Mutating a minibinder against a Pseudomonadales HEPN domain-containing protein

The target, a HEPN domain-containing protein from Pseudomonadales (possibly one domain of it): MDDYAHAGKRLHRDADYLYDQQRYATASHLYGLSAECSIKAFITQQPGQQKVPYKHIPELVDDAKRLVNGRRGSHLLNVISSPDFMSGWQIGNRYWDNRYFSQQQCKEFKHSANRALRCLGVV

The starting minibinder, 91 residues long: SLSPAELQQIKEQIRQQAEQMRQQHMQMLQRRRRQGISRKLKDEMEDLAYWMVDMLGLIDSQTGQPTPSDVADYQKEFQAIQAEFQEIAAQ

Backbone model:
């Protein structure tokens, strides 16, 4: 049974460890997966929703905007609608040369993942 | 839920906290001890700045409103970061 909220927290914690070890390529990848888990957790919590879209950021964000509602959903929508949310992250980035993953870029992914994770606080 | 008056007070408080944090960030940039401590503290302050933007956006937008619990969580983190900054500033 999938538990996206728990997975999102675990992935964020693992990404923080890698970030502190200056492993920015892998940390960036895990921050994006953490953010995806946070979004998917909200989608699973929508009334009548039975299946999570089998997609990644950025396409998953479009689905979330259509599927998520309510007070906590409005919080998530505010975050993921920000133009800087996970900007430049995509699943294919995991194969790129490490030189393309600066500390600053990874830190921006970290902040985006943390913003999404905070939306889960009372869910 | 929070009243319109309470939401306005929280909004003004967050604006004041954001200005205070900008001043603290400038103070850190001026100190020669910034590297080890300022990296971690700087990252935390930057994350809090995103949290401030998200809170202000929620108060001002049609997307919803923060709950009292949301405000309490935010204020707890702001106070923790202030305590960390003051501890470093005293060195």
């Amino acid at each position: 049974m999938d538990d996206y909220a728990h997975a999102g927290k675990r992935l964020h914690r693992d990404a923080d460890y890698l970030y502190d070890q200056q492993r920015y390529a892998t940390a960036s990848h895990l921050y994006g997966l953490s953010a995806e888990c946070s979004i998917k957790a909200f989608i699973t919590q929508q009334p009548g929703q039975q299946k999570v879209p089998y997609k990644h950021i950025p396409e998953l964000v479009d689905d979330a905007k259509r599927l998520v509602n309510g007070r906590r959903g409005s919080h998530l929508l505010n975050v993921i609608s920000s133009p800087d949310f996970m900007s430049g992250w995509q699943i294919g980035n995991r194969y790129w040369d490490n030189r393309y993953f600066s500390q600053q870029q990874c830190k921006e992914f970290k902040h985006s993942a943390n913003r999404a994770l905070r939306c889960l606080g009372v869910v | 839920s929070l009243s319109p008056a309470e939401l306005q007070q929280i909004k003004e408080q967050i604006r004041q906290q954001a200005e205070q944090m900008r001043q603290q960030h400038m103070q850190m940039l001026q100190r020669r001890r910034r590297q080890g401590i300022s990296r971690k503290l700087k990252d935390e302050m930057e994350d809090l700045a995103y949290w401030m933007v998200d809170m202000l956006g929620l108060i001002d937008s049609q997307t919803g409103q923060p709950t009292p619990s949301d405000v309490a969580d935010y204020q707890k983190e702001f106070q923790a970061i202030q305590a960390e900054f003051q501890e470093i500033a005293a060195q």

The site was largely helical and rich in basic residues. Binder helix 2 supplied most of the interface: D43 and E46 formed salt bridges with target K107, D47 with target R118, and D54 with target R115. Binder Y50 lay against target H111 and R115, while the following loop and helix 3 reached target R71, R72 and S74. All structures and outcomes here were computed, not measured. Each design was made from the best one so far, the baseline.

The first design, D43→W + D54→Y + P66→Q, scored far below the starting baseline. Binder D43 had hydrogen-bonded to target Y19 besides pairing with K107, and binder D54 had paired with target R115, whereas the proline only grazed target R71. No reliable binding arrangement emerged. Trading charge partners for bulky aromatics was a likely cause, though the mutations were not separated.

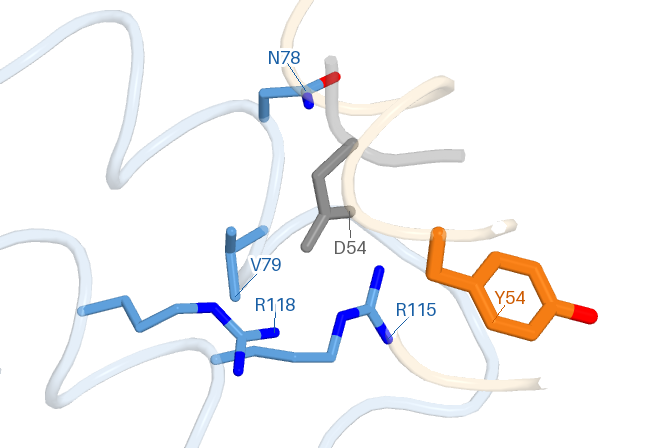
D54→Y overlaid on the baseline pose, with the old side chain gray, the new one orange, and target N78, V79, R115 and R118 blue. The close-ups each come from a single predicted structure, whose polar contacts are dashed; the discussion ignores those that don't recur across predictions.

E84→R alone was predicted to destabilize the complex severely. Binder E84, on helix 3, had made no consistent contact with the target, yet the mutant could not be placed with confidence. The contacts did not explain this.

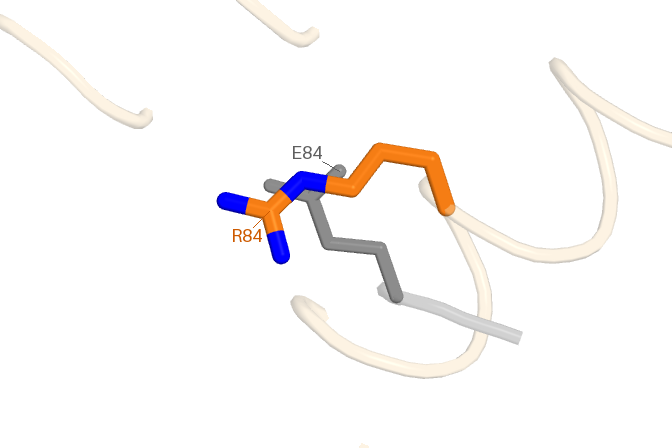
E84→R on the baseline pose, with no target residue near enough to draw.

E46→Q + D47→N + Y50→L gave a large predicted loss. The binder's acids had paired with target K107 and R118, and its tyrosine had hydrogen-bonded to target E108. Amides keep roughly the shape of the acids without their charge, and leucine lacks both ring and hydroxyl, which together probably left helix 2 without a clear docking position.

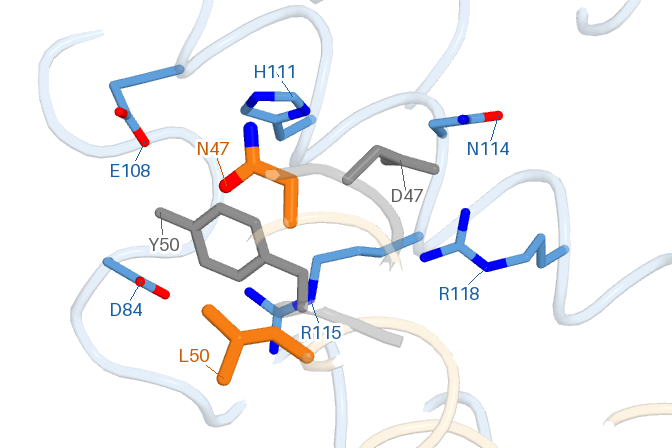
Y50→L and D47→N on the baseline pose, near target E108, H111, N114, R115 and R118.

With E46→R + Y50→V + D70→T, the modelled interface deteriorated sharply, and its geometry became uncertain. In the old arrangement, binder R46 would have faced the like charge of target K107, valine would have covered less of target H111 and R115, and threonine could not have kept binder D70's salt bridge to target R72.

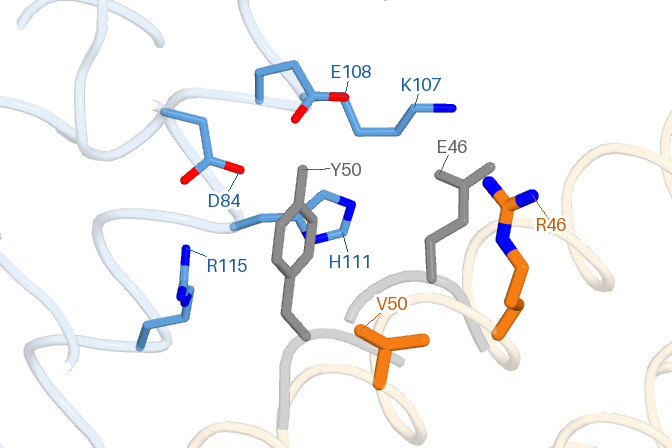
Y50→V and E46→R on the baseline pose, beside target K107, E108, H111 and R115.

E77→I made a much poorer predicted binder. Binder E77, on helix 3, had no stable partner on the target, and the mutant had no dependable docking position, so no particular contact accounted for the drop.

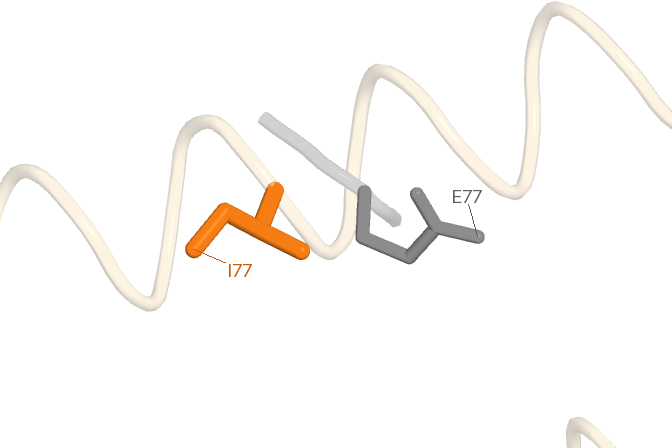
E77→I on the baseline pose, with no target residue within drawing range.

R39→V + L58→F + D70→Q scored far below the baseline. Binder R39 had only brushed target Q103, but binder L58 had rested on target H75, and binder D70 had paired with target R72. Crowding by the larger ring or loss of that charge pair may have mattered, but the new complex was too uncertain to tell.

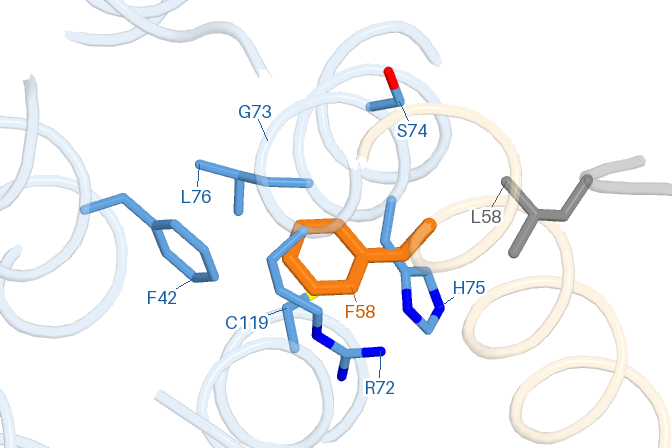
L58→F on the baseline pose, among target residues including R72, S74, H75 and L76.

W51→S + A80→D + E84→R was predicted to stabilize the complex and became the baseline. Binder W51 had leaned on target R118, and the small, polar serine hydrogen-bonded to it instead. Binder D80 made no lasting contact, and binder R84 sat near the like charge of target R118. Elsewhere, binder E46 gained a hydrogen bond to target H111, and binder D54 and L58 settled against target V79 and S74, respectively. Binder D43 lost its salt bridge to target K107, while binder D47 and T63 lost hydrogen bonds to target H111 and S74. Since E84→R alone had been damaging, one or both companions presumably compensated.

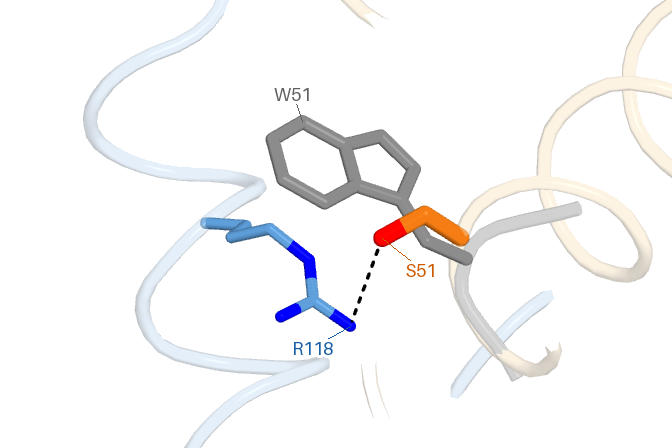
W51→S beside target R118.

E46→D + D47→N brought a large predicted loss, with no convincing bound arrangement. Binder E46 had reached target K107 and H111, and binder D47 had engaged target N114 and R118. Both mutations looked conservative, but one shortened an acid and the other neutralized one, suggesting that reach, charge or both mattered here.

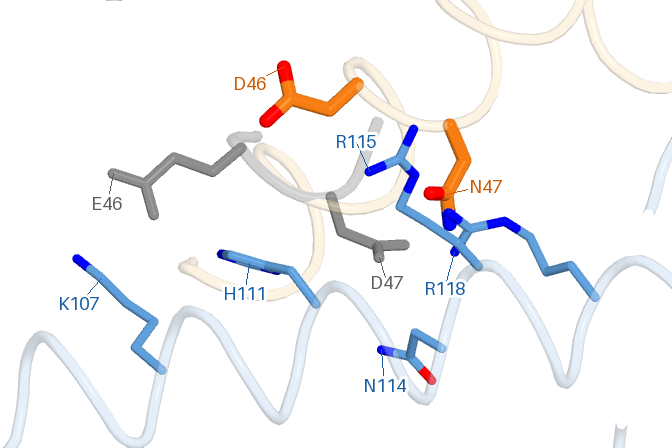
E46→D and D47→N on the baseline pose, facing target K107, H111, N114 and R118.

The modelled interface improved with V53→K + L56→M, and both mutations were carried forward. Neither original helix 2 residue had touched the target consistently. The long, positive binder K53 formed a salt bridge with D84 in a target loop, despite lying near target R115, while binder M56 found no steady partner. The new charge pair was the likelier explanation, although the lysine was not tested alone.

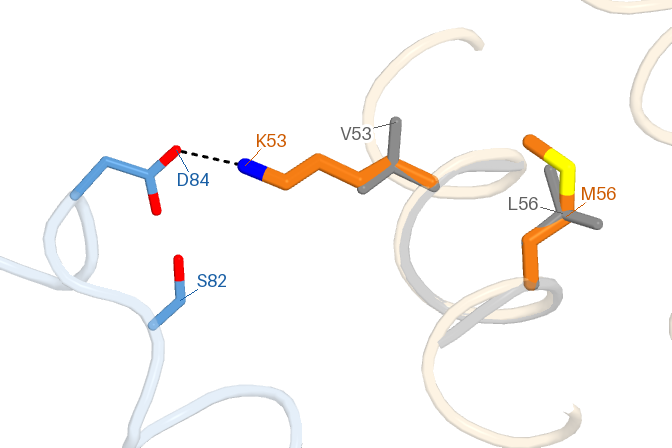
V53→K and L56→M with target S82 and D84.

E46→F + K53→E scored far below this new baseline and could not be docked reliably. Phenylalanine could replace neither binder E46's salt bridge to target K107 nor its hydrogen bond to target H111. Glutamate at binder position 53 would also have turned attraction to target D84 into repulsion. Either might have been enough.

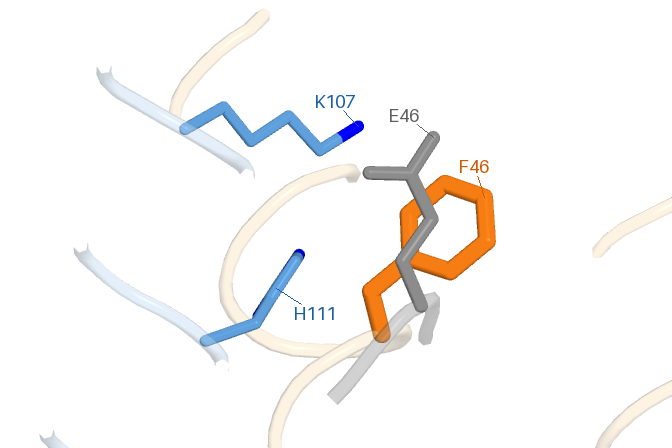
E46→F next to target K107 and H111.

D43→N + Y50→R + D70→R was predicted to destabilize the complex greatly. In the baseline, binder D43 contacted target Y19 and K107, binder Y50 covered target H111 and R115, and binder D70 now paired with target R71. The mutant's placement was unresolved, plausibly because so much added positive charge suited this basic surface poorly.

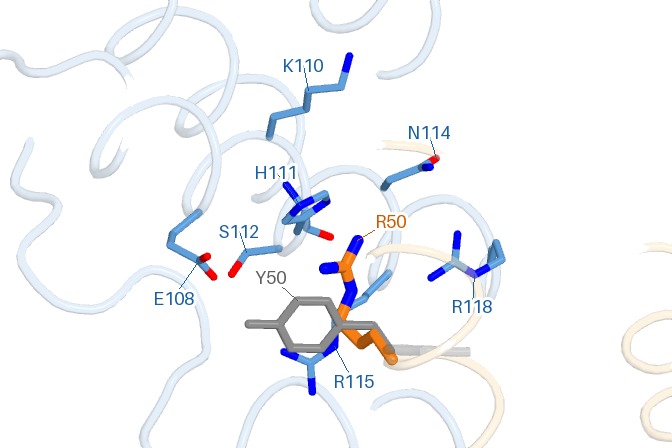
Y50→R on the baseline pose, with target residues including E108, H111, R115 and R118.

D47→F + D73→Y was a far poorer predicted binder. Binder D47 had hydrogen-bonded to target N114 and paired with R118, while binder D73 on helix 3 had paired with target R71. Aromatic rings can stack against arginine, but no well-defined complex appeared, so they seemed not to substitute for the carboxylates.

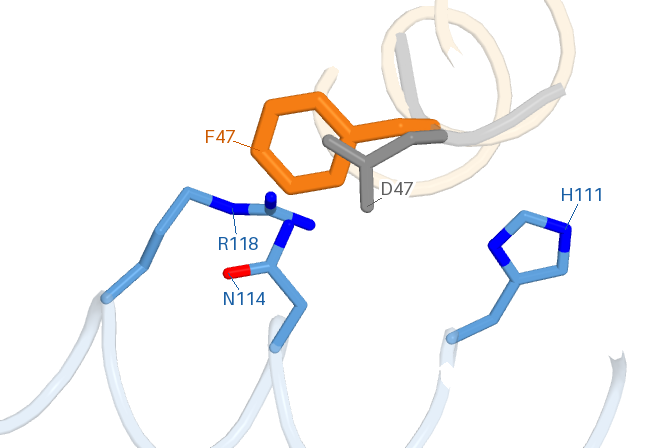
D47→F on the baseline pose, near target H111, N114 and R118.

E46→K + S51→G produced a large predicted loss and left the binding geometry in doubt. Lysine reversed the charge that had faced target K107. Glycine removed binder S51's hydrogen bond to target R118 and may also have loosened helix 2, since glycine generally disfavors helices.

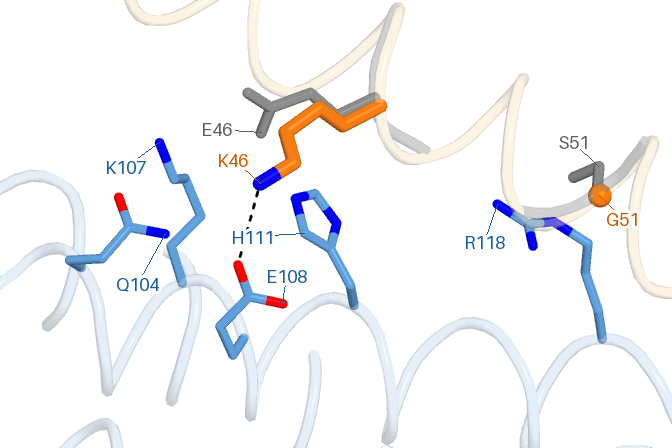
E46→K and S51→G with target K107, E108, H111 and R118.

S69→T + D73→E scored about level with the baseline and was not kept. Binder S69 had only skimmed target R71, whereas threonine packed against it. Binder E73 preserved the salt bridge to that arginine and added packing too. The position apparently accepted either acid, but the extra contact brought no evident benefit.

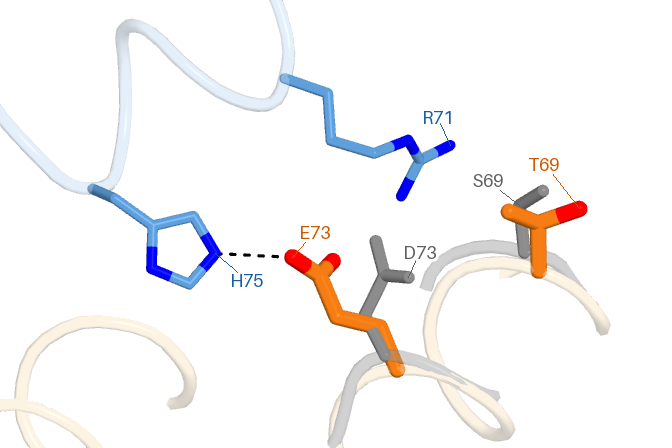
D73→E and S69→T beside target R71 and H75.

With R39→Y + D43→A, the modelled interface deteriorated badly. In the baseline, binder R39 lay against target Y19 and hydrogen-bonded to its backbone and to target Y24. Binder D43 also hydrogen-bonded to target Y19 and rested on K107. The mutant lacked a trustworthy pose, perhaps because this polar network had secured that end of helix 2.

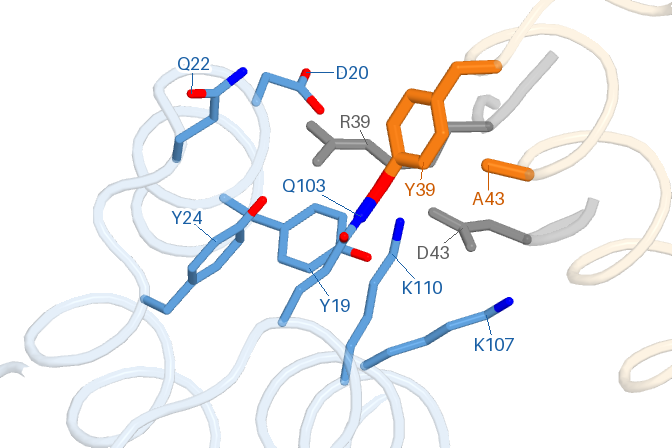
R39→Y and D43→A with target residues including Y19, Y24, Q103 and K107.

D43→A by itself also scored far below the baseline. Removing the carboxylate was thus enough to leave the docking uncertain, even with binder R39 intact, probably through the lost hydrogen bond to target Y19 and reduced contact with K107. The effect of R39→Y alone remained unknown.

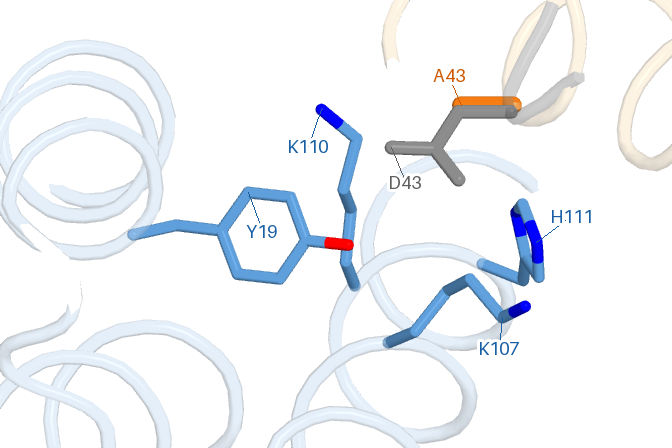
D43→A on the baseline pose, near target Y19, K107, K110 and H111.

E77→I, tried on the current baseline, gave a predicted gain and was carried forward. Binder E77 had by now acquired a hydrogen bond to target H75, and isoleucine replaced it with packing against target H75 and V122. Binder E46 stopped packing against target K107, and binder S51 lost its hydrogen bond to target R118. The same mutation had been very damaging in the starting design, so the intervening mutations may have positioned helix 3 where a hydrophobic side chain could be useful.

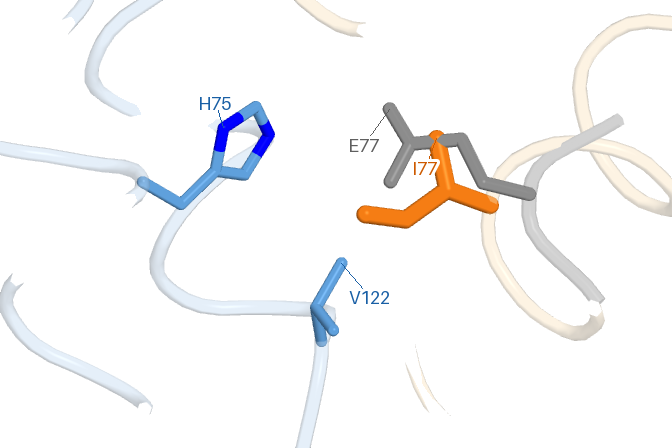
E77→I with target H75 and V122.

K42→Y + Y50→L + R84→M was a much poorer predicted binder, with no settled pose. Binder K42 and R84 had sat near the like charges of target K107 and R118, so replacing them might have relieved repulsion. Any relief was outweighed, possibly by losing binder Y50's hydrogen bond to target E108 and its ring's contact with target H111 and R115.

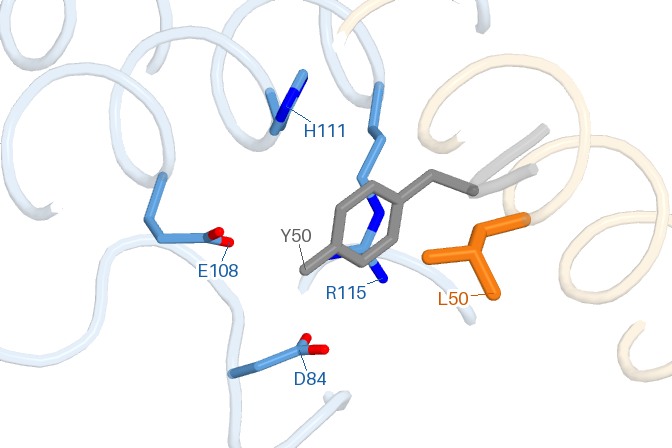
Y50→L on the baseline pose, beside target D84, E108, H111 and R115.

E12→A + Q65→V left the modelled interface essentially unchanged, and the baseline stayed. Binder positions 12, in helix 1, and 65, in a loop, had no persistent target contact before or after, consistent with the neutral result.

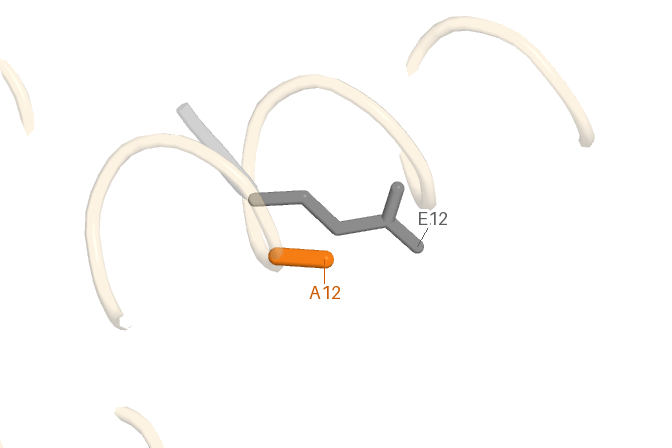
E12→A, with no target residue close enough to show.

The best design carried W51→S + V53→K + L56→M + E77→I + A80→D + E84→R. It scored far above the start, and its interface was predicted with confidence.

Its sequence: SLSPAELQQIKEQIRQQAEQMRQQHMQMLQRRRRQGISRKLKDEMEDLAYSMKDMMGLIDSQTGQPTPSDVADYQKIFQDIQARFQEIAAQ

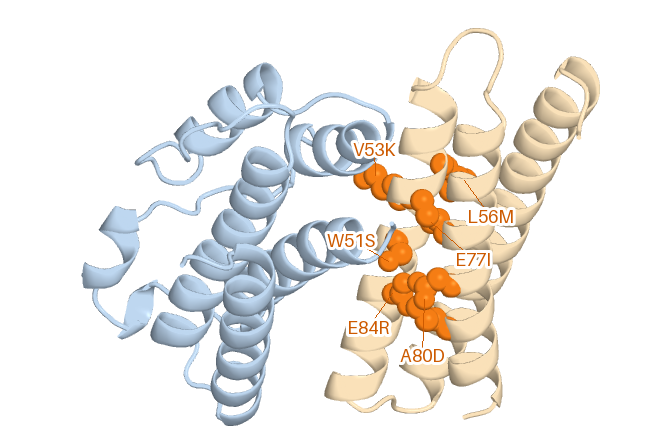
The whole final complex, with the target pale blue, the binder pale orange, and side chains that differ from the start as orange spheres.

The predictions favored a binder that presented acids along helix 2: D43 toward target Y19 and K107, E46 toward target K107 and H111, D47 toward target N114 and R118, and D54 toward target R115. Among them, binder Y50 offered a ring to target H111 and R115 and a hydrogen bond to E108. Every design altering any of these positions suffered a large predicted loss, although only binder D43 was mutated alone.

Around that core, the favored binder had R39 for target Y19 and Y24, a lysine at 53 for target D84, and either acid at 73 for target R71. Its aliphatic L58 and I77 covered the patch around target S74, H75 and V122, with the isoleucine helping only once the earlier mutations were present. The predictions argued against neutralizing or reversing the helix 2 acids, swapping them for aromatics, or replacing binder Y50. They also warned against treating helix 3 positions as free to change merely because they lacked contacts, since the effects at binder 77 and 84 depended on the rest of the sequence.